A tryptophan, in a helix near the C-terminal end, is the most distinctive residue of this site on the AlpA family phage regulatory protein from Parashewanella spongiae. Around it lie leucines, a tyrosine, an arginine and a short tail. The binder is a nanobody, numbered sequentially rather than by an antibody scheme. All structures and shifts in binding here are predictions, not measurements.

Target: MTMKQSAIIASMLKKQQPERLIRITEMTVLLGIHRSTLNRRVKRKQFPKPKVGANNRTLGWPVSVYNKWLKQASD

Starting design: QVQLVESGGGLVQPGGRLRLSCAASGFTSSIKLWQWYRQSPGTERELVAAIKRNRSMIDYGDSVKGRFTISRDNAKTTVYLEMNSLKPEDTATYYCSALEGLEKYWGRGTQVTVSS

Predicted structure:
Amino acid sequence: MTMKQSAIIASMLKKQQPERLIRITEMTVLLGIHRSTLNRRVKRKQFPKPKVGANNRTLGWPVSVYNKWLKQASD
Amino acid sequence: QVQLVESGGGLVQPGGRLRLSCAASGFTSSIKLWQWYRQSPGTERELVAAIKRNRSMIDYGDSVKGRFTISRDNAKTTVYLEMNSLKPEDTATYYCSALEGLEKYWGRGTQVTVSS
């Protein structure tokens, strides 16, 4: 395997790894709020929508989505 | 080294007032979310109040709404909790918490005791 091929493969593997999702339980601990409050904020568009799986089952939030919300400012 | 230091706790009579402060140091970037928690013996730690750096989110626990006010001073890297109309049920150790991202930092706590 050439050095160029190794770099390409490493980049592809890095991009193929799914971004970690912050599950509902972890998000409630981070924000210190009950699940019902978190769900209400998502419904009112006061917090980002999570990724959703089959039958609209909530999977969680990508870490990048959480960090963007956290750092978002109107300063 | 990140540090959070709470102050302003003490003994106060029912109906009284206290102001808690939590000063942060050692952060390499700005704190994005400040939180106050409290815990009484035999209970789980519960959120009292939270505020984002830009104030786009300000939260209070149901039992303290209308009596407590959270605020922050970004220049001093400090969060405050103004506690009014204090009740014996507010007796607890109060903890400051701060988030830069997924990293959550805690202070050592300050005791608030509301008693006759």
């Amino acid at each position: 395997m050439t050095m160029k091929q190794s770099a390409i493969i490493a980049s592809m593997l890095k991009k193929q790894q799914p971004e970690r999702l912050i599950r509902i339980t972890e998000m409630t601990v981070l924000l210190g709020i009950h699940r019902s409050t978190l769900n209400r904020r998502v419904k009112r568009k006061q917090f980002p929508k999570p990724k959703v799986g089959a039958n609209n089952r909530t999977l969680g939030w990508p870490v990048s989505v959480y960090n963007k919300w956290l750092k978002q400012a109107s300063d | 080294q990140v540090q959070l230091v709470e102050s302003g706790g003490g003994l106060v009579q029912p109906g009284g007032r206290l102001r808690l402060s939590c000063a942060a140091s050692g952060f390499t970037s700005s704190i994005k979310l400040w939180q106050w928690y409290r815990q009484s013996p035999g209970t789980e730690r519960e959120l009292v109040a939270a505020i984002k750096r830009n104030r786009s989110m300000i939260d209070y626990g149901d039992s303290v709404k209308g009596r407590f006010t959270i605020s922050r001073d970004n220049a001093k890297t400090t969060v405050y909790l103004e506690m009014n109309s204090l009740k014996p049920e507010d007796t607890a150790t109060y903890y400051c918490s701060a988030l830069e991202g997924l990293e959550k930092y805690w202070g050592r706590g300050t005791q608030v005791t509301v008693s006759s």

Changes always name binder residues, and the starting design is the first running best.

Problem. In CDR1, K32 rests against target L70 and K71. In CDR2, I58 has no steady contact, while in CDR3 the backbone of G101 hydrogen-bonds to target Y66. Going by the prediction, would I regret ordering K32Q/I58T/G101S?

Solution. No, predicted binding improves, and this candidate becomes the running best. Q32 keeps lysine's contacts and T58 still has none. S101 retains the backbone bond and adds a hydrogen bond to target N67. Its small hydroxyl plausibly helps, though the three changes cannot be separated.

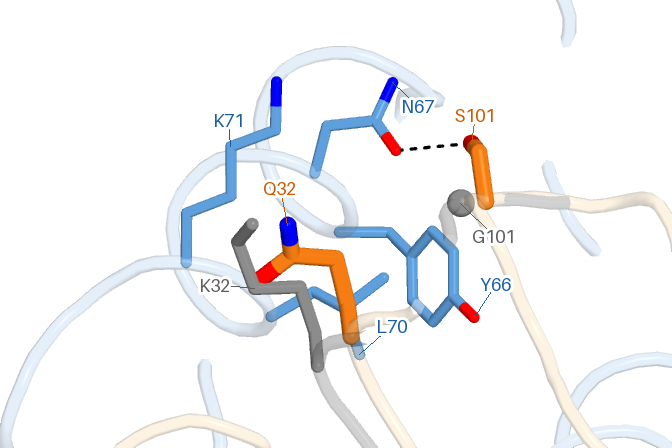
G101S and K32Q near target Y66, N67, L70 and K71, with old side chains gray, new ones orange and target residues blue. These views use one predicted model apiece and draw its polar contacts as dashes; the text counts only contacts that most of the models share.

Problem. K52 in CDR2 lies against target W69 and L70 and hydrogen-bonds to the backbone of W69 and Q72. S101 bonds to target Y66 and N67, and K104 in CDR3 to the backbone of target V29 and L30. Is K52F/S101L/K104Q predicted to be favourable or unfavourable?

Solution. Strongly unfavourable, with no reliable placement on the target. Lysine's amino group suits backbone carbonyls, and phenylalanine cannot imitate it. That loss may matter, as may losing the serine hydroxyl.

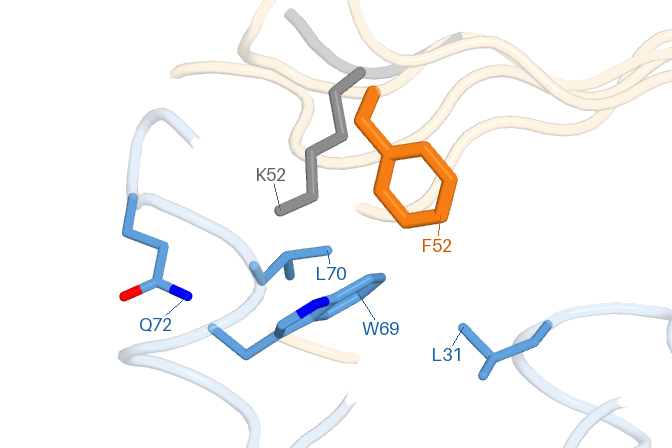
K52F overlaid on the earlier pose, near target W69, L70 and Q72.

Problem. Q35 in CDR1 hydrogen-bonds to the backbone of target L30 and L31. S56 in CDR2 bonds to target Q72's backbone and touches A73 and S74. L102 in CDR3 nestles against target I22, V63 and Y66. Is Q35M/S56L/L102I expected to bind less well than the running best?

Solution. Yes, predicted binding is much weaker, and the pose is uncertain. Two hydrogen-bonding side chains are gone, and isoleucine's earlier branch may fit the hydrophobic patch poorly.

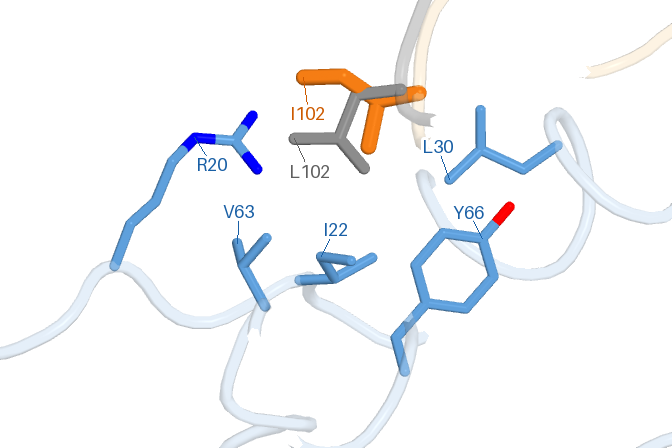
L102I near target I22, V63 and Y66.

Problem. Q32 touches target L70 and K71, S101 bonds to Y66 and N67, and L102 meets I22, V63 and Y66. True or false: Q32P/S101A/L102M barely alters predicted binding.

Solution. False; it deteriorates. P32 loses target K71, A101 loses the N67 bond, and M102 trades V63 for L30. Binder Q35 also loses its bond to target L30. These small losses probably add up.

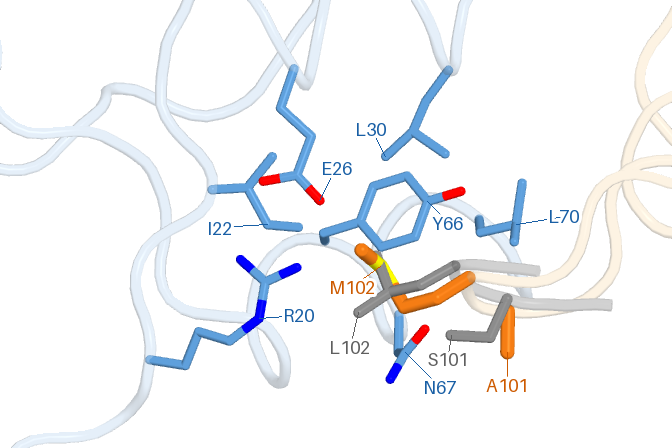
L102M and S101A near target I22, L30, Y66 and N67.

Problem. N54 and S56 in CDR2 both bond to target Q72's backbone and touch A73, with S56 also reaching S74. Q32 lies against target L70 and K71. What does Q32E/N54S/S56R do to predicted affinity?

Solution. It lowers it, so the running best stays. E32 keeps its contacts without forming a salt bridge to target K71. S54 retains only A73, R56 has no steady partner, and binder M57 leaves target W69. The looser hold on the tail may contribute.

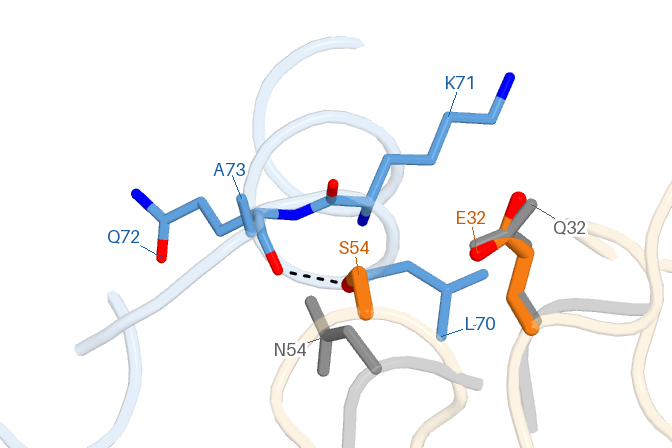
N54S and Q32E near target L70, K71, Q72 and A73.

Problem. N54 and S56 still bond to target Q72 and touch the tail beyond it, while R55 between them has no steady contact. Would the prediction make me regret ordering N54S/R55G/S56R?

Solution. No, modelled binding improves, making this the running best. S54 and R56 touch target A73, G55 makes no steady contact, and binder L33 now meets target L70. Positions 54 and 56 again lose their Q72 bonds, so those appear dispensable. Glycine may let the loop settle, but this candidate also differs from the previous one by keeping Q32.

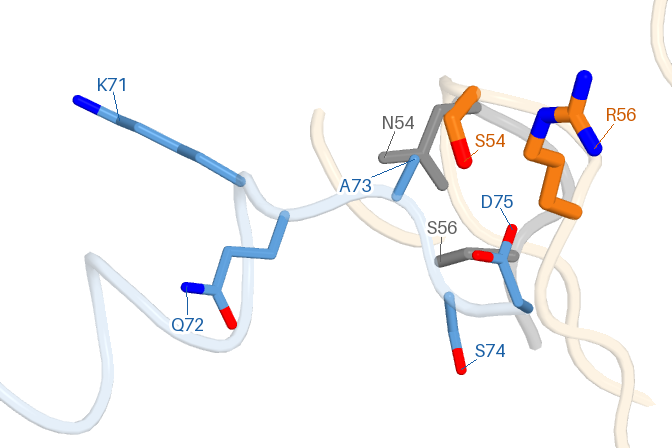
S56R and N54S near target Q72, A73, S74 and D75.

Problem. In CDR2, R53 has no steady partner, R56 touches target A73, and M57 rests on target W69 and S74. State whether R53K/R56Q/M57I is favourable or unfavourable for predicted binding.

Solution. Favourable, and all three changes are carried forward. Q56 touches target A73 and S74 and hydrogen-bonds to D75. K53 and I57 have no steady contacts, but binder T58 now lies against target W69 and bonds through its backbone to R41. The loop seems to have reseated, with glutamine's amide suiting the polar tail.

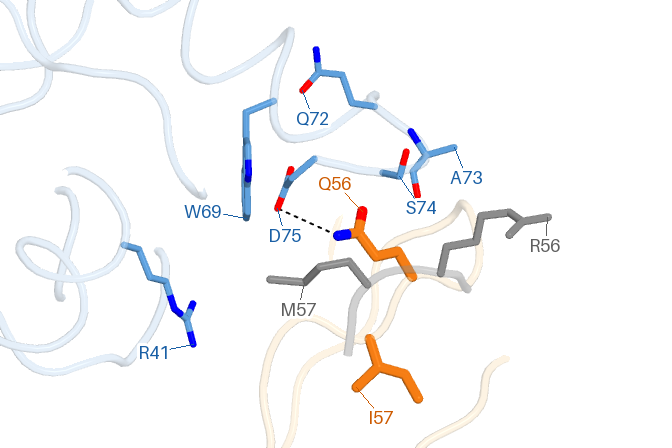
R56Q and M57I near target R41, W69, A73, S74 and D75.

Problem. L33 in CDR1 touches target L70, and T58 engages target R41 and W69. D59 in CDR2 forms a salt bridge with that same arginine. Is L33W/T58K/D59N predicted to bind less well than the running best?

Solution. Yes, far less well, and no trustworthy pose emerges. Removing an acid and adding a base beside target R41 is probably costly, and tryptophan may crowd L70.

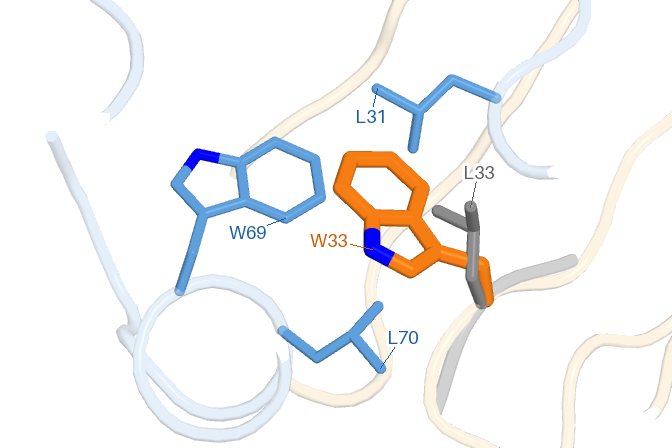
L33W overlaid on the earlier pose, near target L31, W69 and L70.

Problem. Q32 touches target L70 and K71. K52 bonds to the target backbone at W69 and Q72, and K104 at V29 and L30. True or false: Q32I/K52F/K104P changes predicted binding very little.

Solution. False; it deteriorates sharply, leaving the pose unresolved. Neither lysine's replacement can donate a side-chain hydrogen bond, a likely cause.

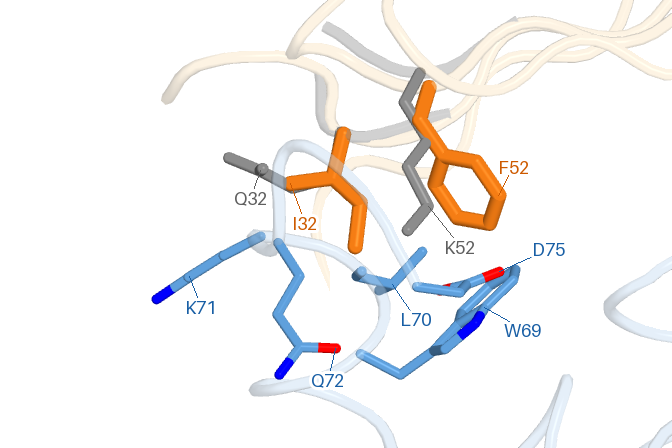
K52F and Q32I overlaid on the earlier pose, near target W69, L70, K71 and Q72.

Problem. T58 meets target R41 and W69, D59 pairs with R41, and L99 in CDR3 leans on target L30. Tell me what T58R/D59L/L99F does to predicted affinity.

Solution. It lowers it greatly, with no dependable binding mode. Again a positive charge arrives near target R41 as its acidic partner leaves. Phenylalanine's bulk could add to the trouble.

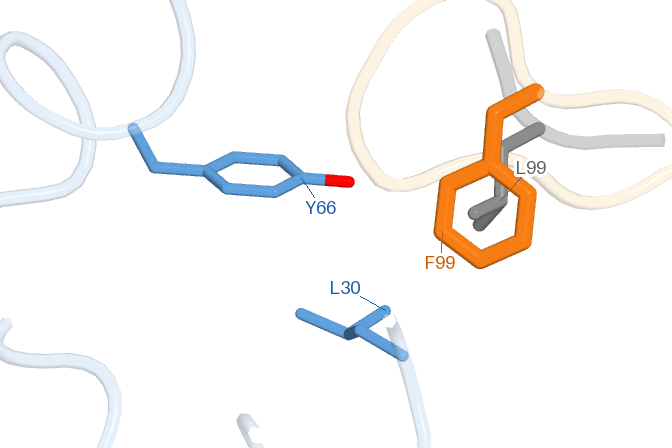
L99F near target L30 and Y66.

Problem. K52 bonds to the target backbone at W69 and Q72, L99 touches L30, and S101 bonds to Y66 and N67. On predicted binding, is K52P/L99M/S101H an order I'd regret?

Solution. Probably; it gets much worse, and the binder cannot be placed with confidence. Proline removes the amino group and may distort CDR2, while histidine may be too large for serine's place.

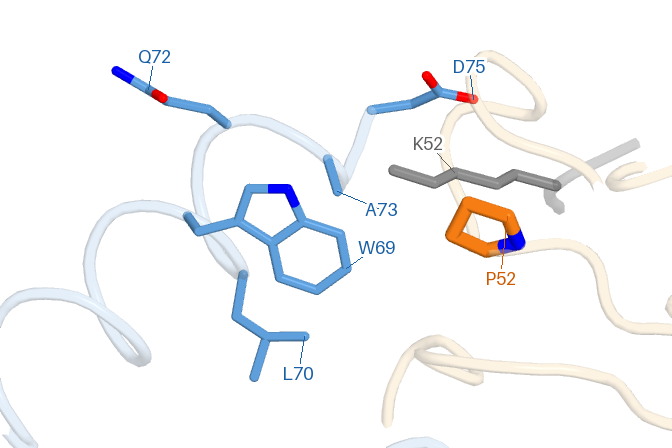
K52P near target W69, L70 and Q72.

Problem. L33 rests on target L70, K52 bonds to the backbone of W69 and Q72, and D59 pairs with R41. Is L33I/K52Q/D59I computed to be favourable or unfavourable?

Solution. Very unfavourable, with no settled pose. Glutamine can donate hydrogen bonds but lacks lysine's reach and charge. The simultaneous loss of the salt bridge could equally be responsible.

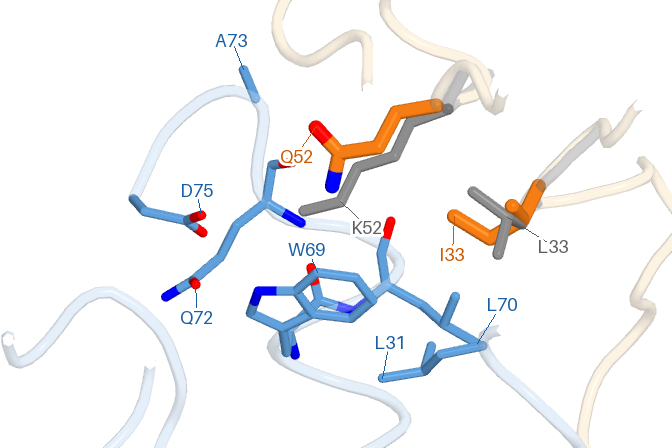
K52Q and L33I overlaid on the earlier pose, near target W69, L70 and Q72.

Problem. D59 pairs with target R41, L99 touches L30, and S101 bonds to Y66 and N67. Is D59E/L99R/S101R expected to bind less well than the running best?

Solution. Yes, predicted binding is far weaker. E59 keeps the salt bridge and touches target I33. R99 retains target L30 and bonds to its backbone, while R101 keeps the Y66 bond but merely touches N67. Binder L102 trades target I22 for L30, Q32 loses K71, and T58 loses R41. The longer side chains may displace the binder, although the contacts hardly explain so large a drop.

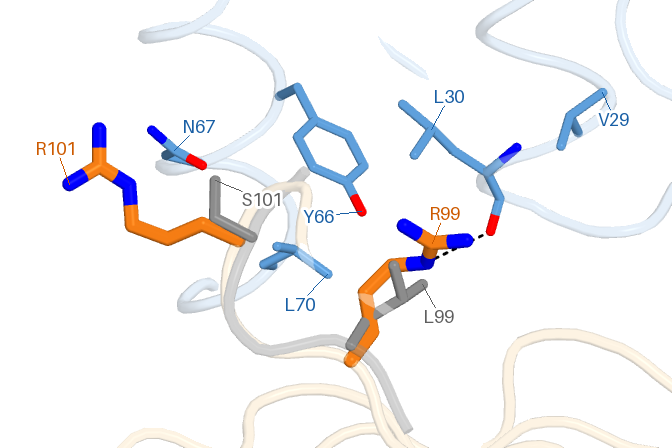
S101R and L99R near target L30, Y66 and N67.

Problem. L33 touches target L70, S101 bonds to Y66 and N67, and L102 covers I22, V63 and Y66. True or false: L33E/S101N/L102N leaves predicted binding about the same.

Solution. False; it falls steeply, and no convincing pose is found. Two leucines facing hydrophobic surfaces become polar, and burying such groups without partners is likely expensive.

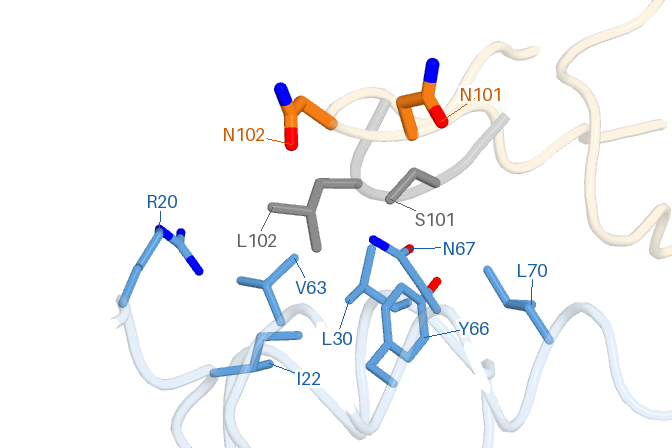
L102N and S101N overlaid on the earlier pose, near target I22, V63, Y66 and N67.

Problem. Q32 touches target L70 and K71. K52 lies along target W69 and L70 with backbone bonds to W69 and Q72, and Q56 meets A73, S74 and D75. What does Q32I/K52Y/Q56K do to predicted affinity?

Solution. It lowers it substantially. Y52 touches target W69 and A73 but makes neither backbone bond. I32 keeps only L70, and K56 has no steady contact. Binder L33 shifts from target L70 to L31, S54 loses A73, T58 loses R41, and K53 picks up S74. Aromatic packing apparently cannot make up for the lost hydrogen bonds.

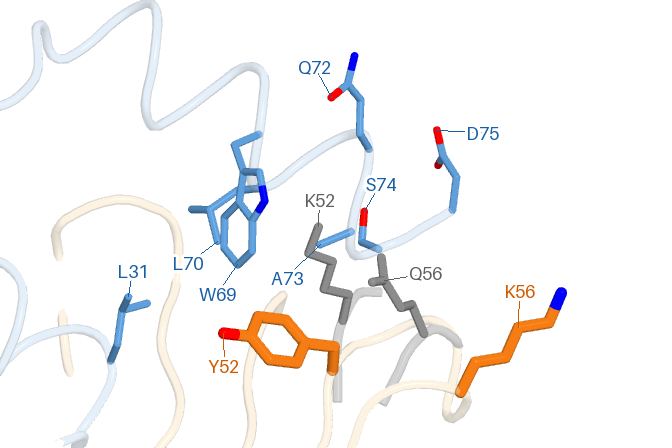
K52Y and Q56K near target W69, Q72, A73, S74 and D75.

Problem. K52 bonds to the target backbone at W69 and Q72, S54 touches A73, and L99 touches L30. Judging by predicted binding, would I regret K52L/S54L/L99F?

Solution. Probably; it is far worse, and the placement is unreliable. Leucine offers the backbone no hydrogen bond, and added bulk at 54 and 99 may interfere.

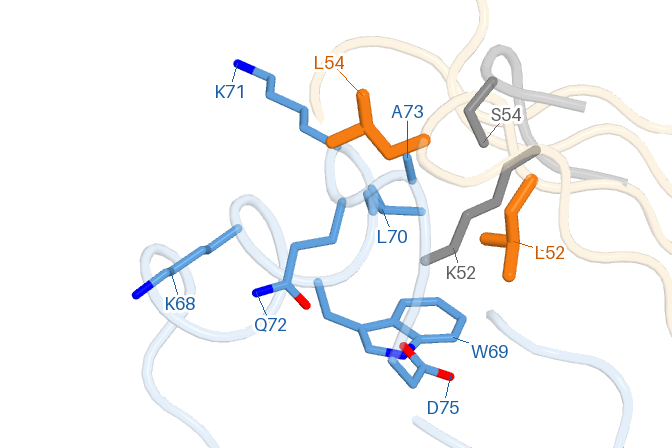
K52L and S54L overlaid on the earlier pose, near target W69, Q72 and A73.

The overall best is the seventh candidate, which differs from the start by K32Q/R53K/N54S/R55G/S56Q/M57I/I58T/G101S. It has a confidently modelled interface and is predicted to bind far better than the starting design.

Final design: QVQLVESGGGLVQPGGRLRLSCAASGFTSSIQLWQWYRQSPGTERELVAAIKKSGQITDYGDSVKGRFTISRDNAKTTVYLEMNSLKPEDTATYYCSALESLEKYWGRGTQVTVSS

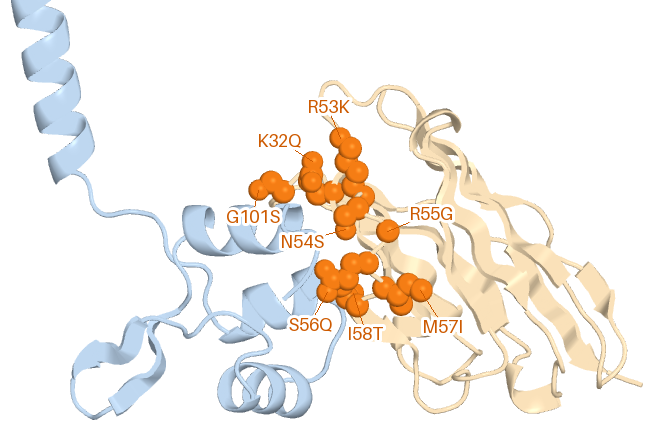
The whole final complex, target pale blue and binder pale orange, with side chains that differ from the start as orange spheres.

Because changes always came in threes, this target's preferences are inferences. The predictions favor lysine at binder position 52, lying along target W69 and bonding to the nearby backbone; every candidate replacing it fared far worse. They favor aspartate at 59 opposite target R41, with threonine at 58. Binder Q35 and K104 supply hydrogen bonds to the target backbone from V29 to L31, while framework Y37 and L47 cover target G32.

The predictions also favor leucines at binder positions 33, 99 and 102, facing target L70, L30 and the I22, V63 and Y66 patch respectively. Serine suits 101 beside target N67, and glutamine suits 32 beside K71 and 56 beside D75. CDR2 positions 53 to 57 offer the most room for variation. Avoid stripping hydrogen-bond donors from the target backbone, adding positive charge near R41, enlarging serine 101, or making the leucines polar or bulky.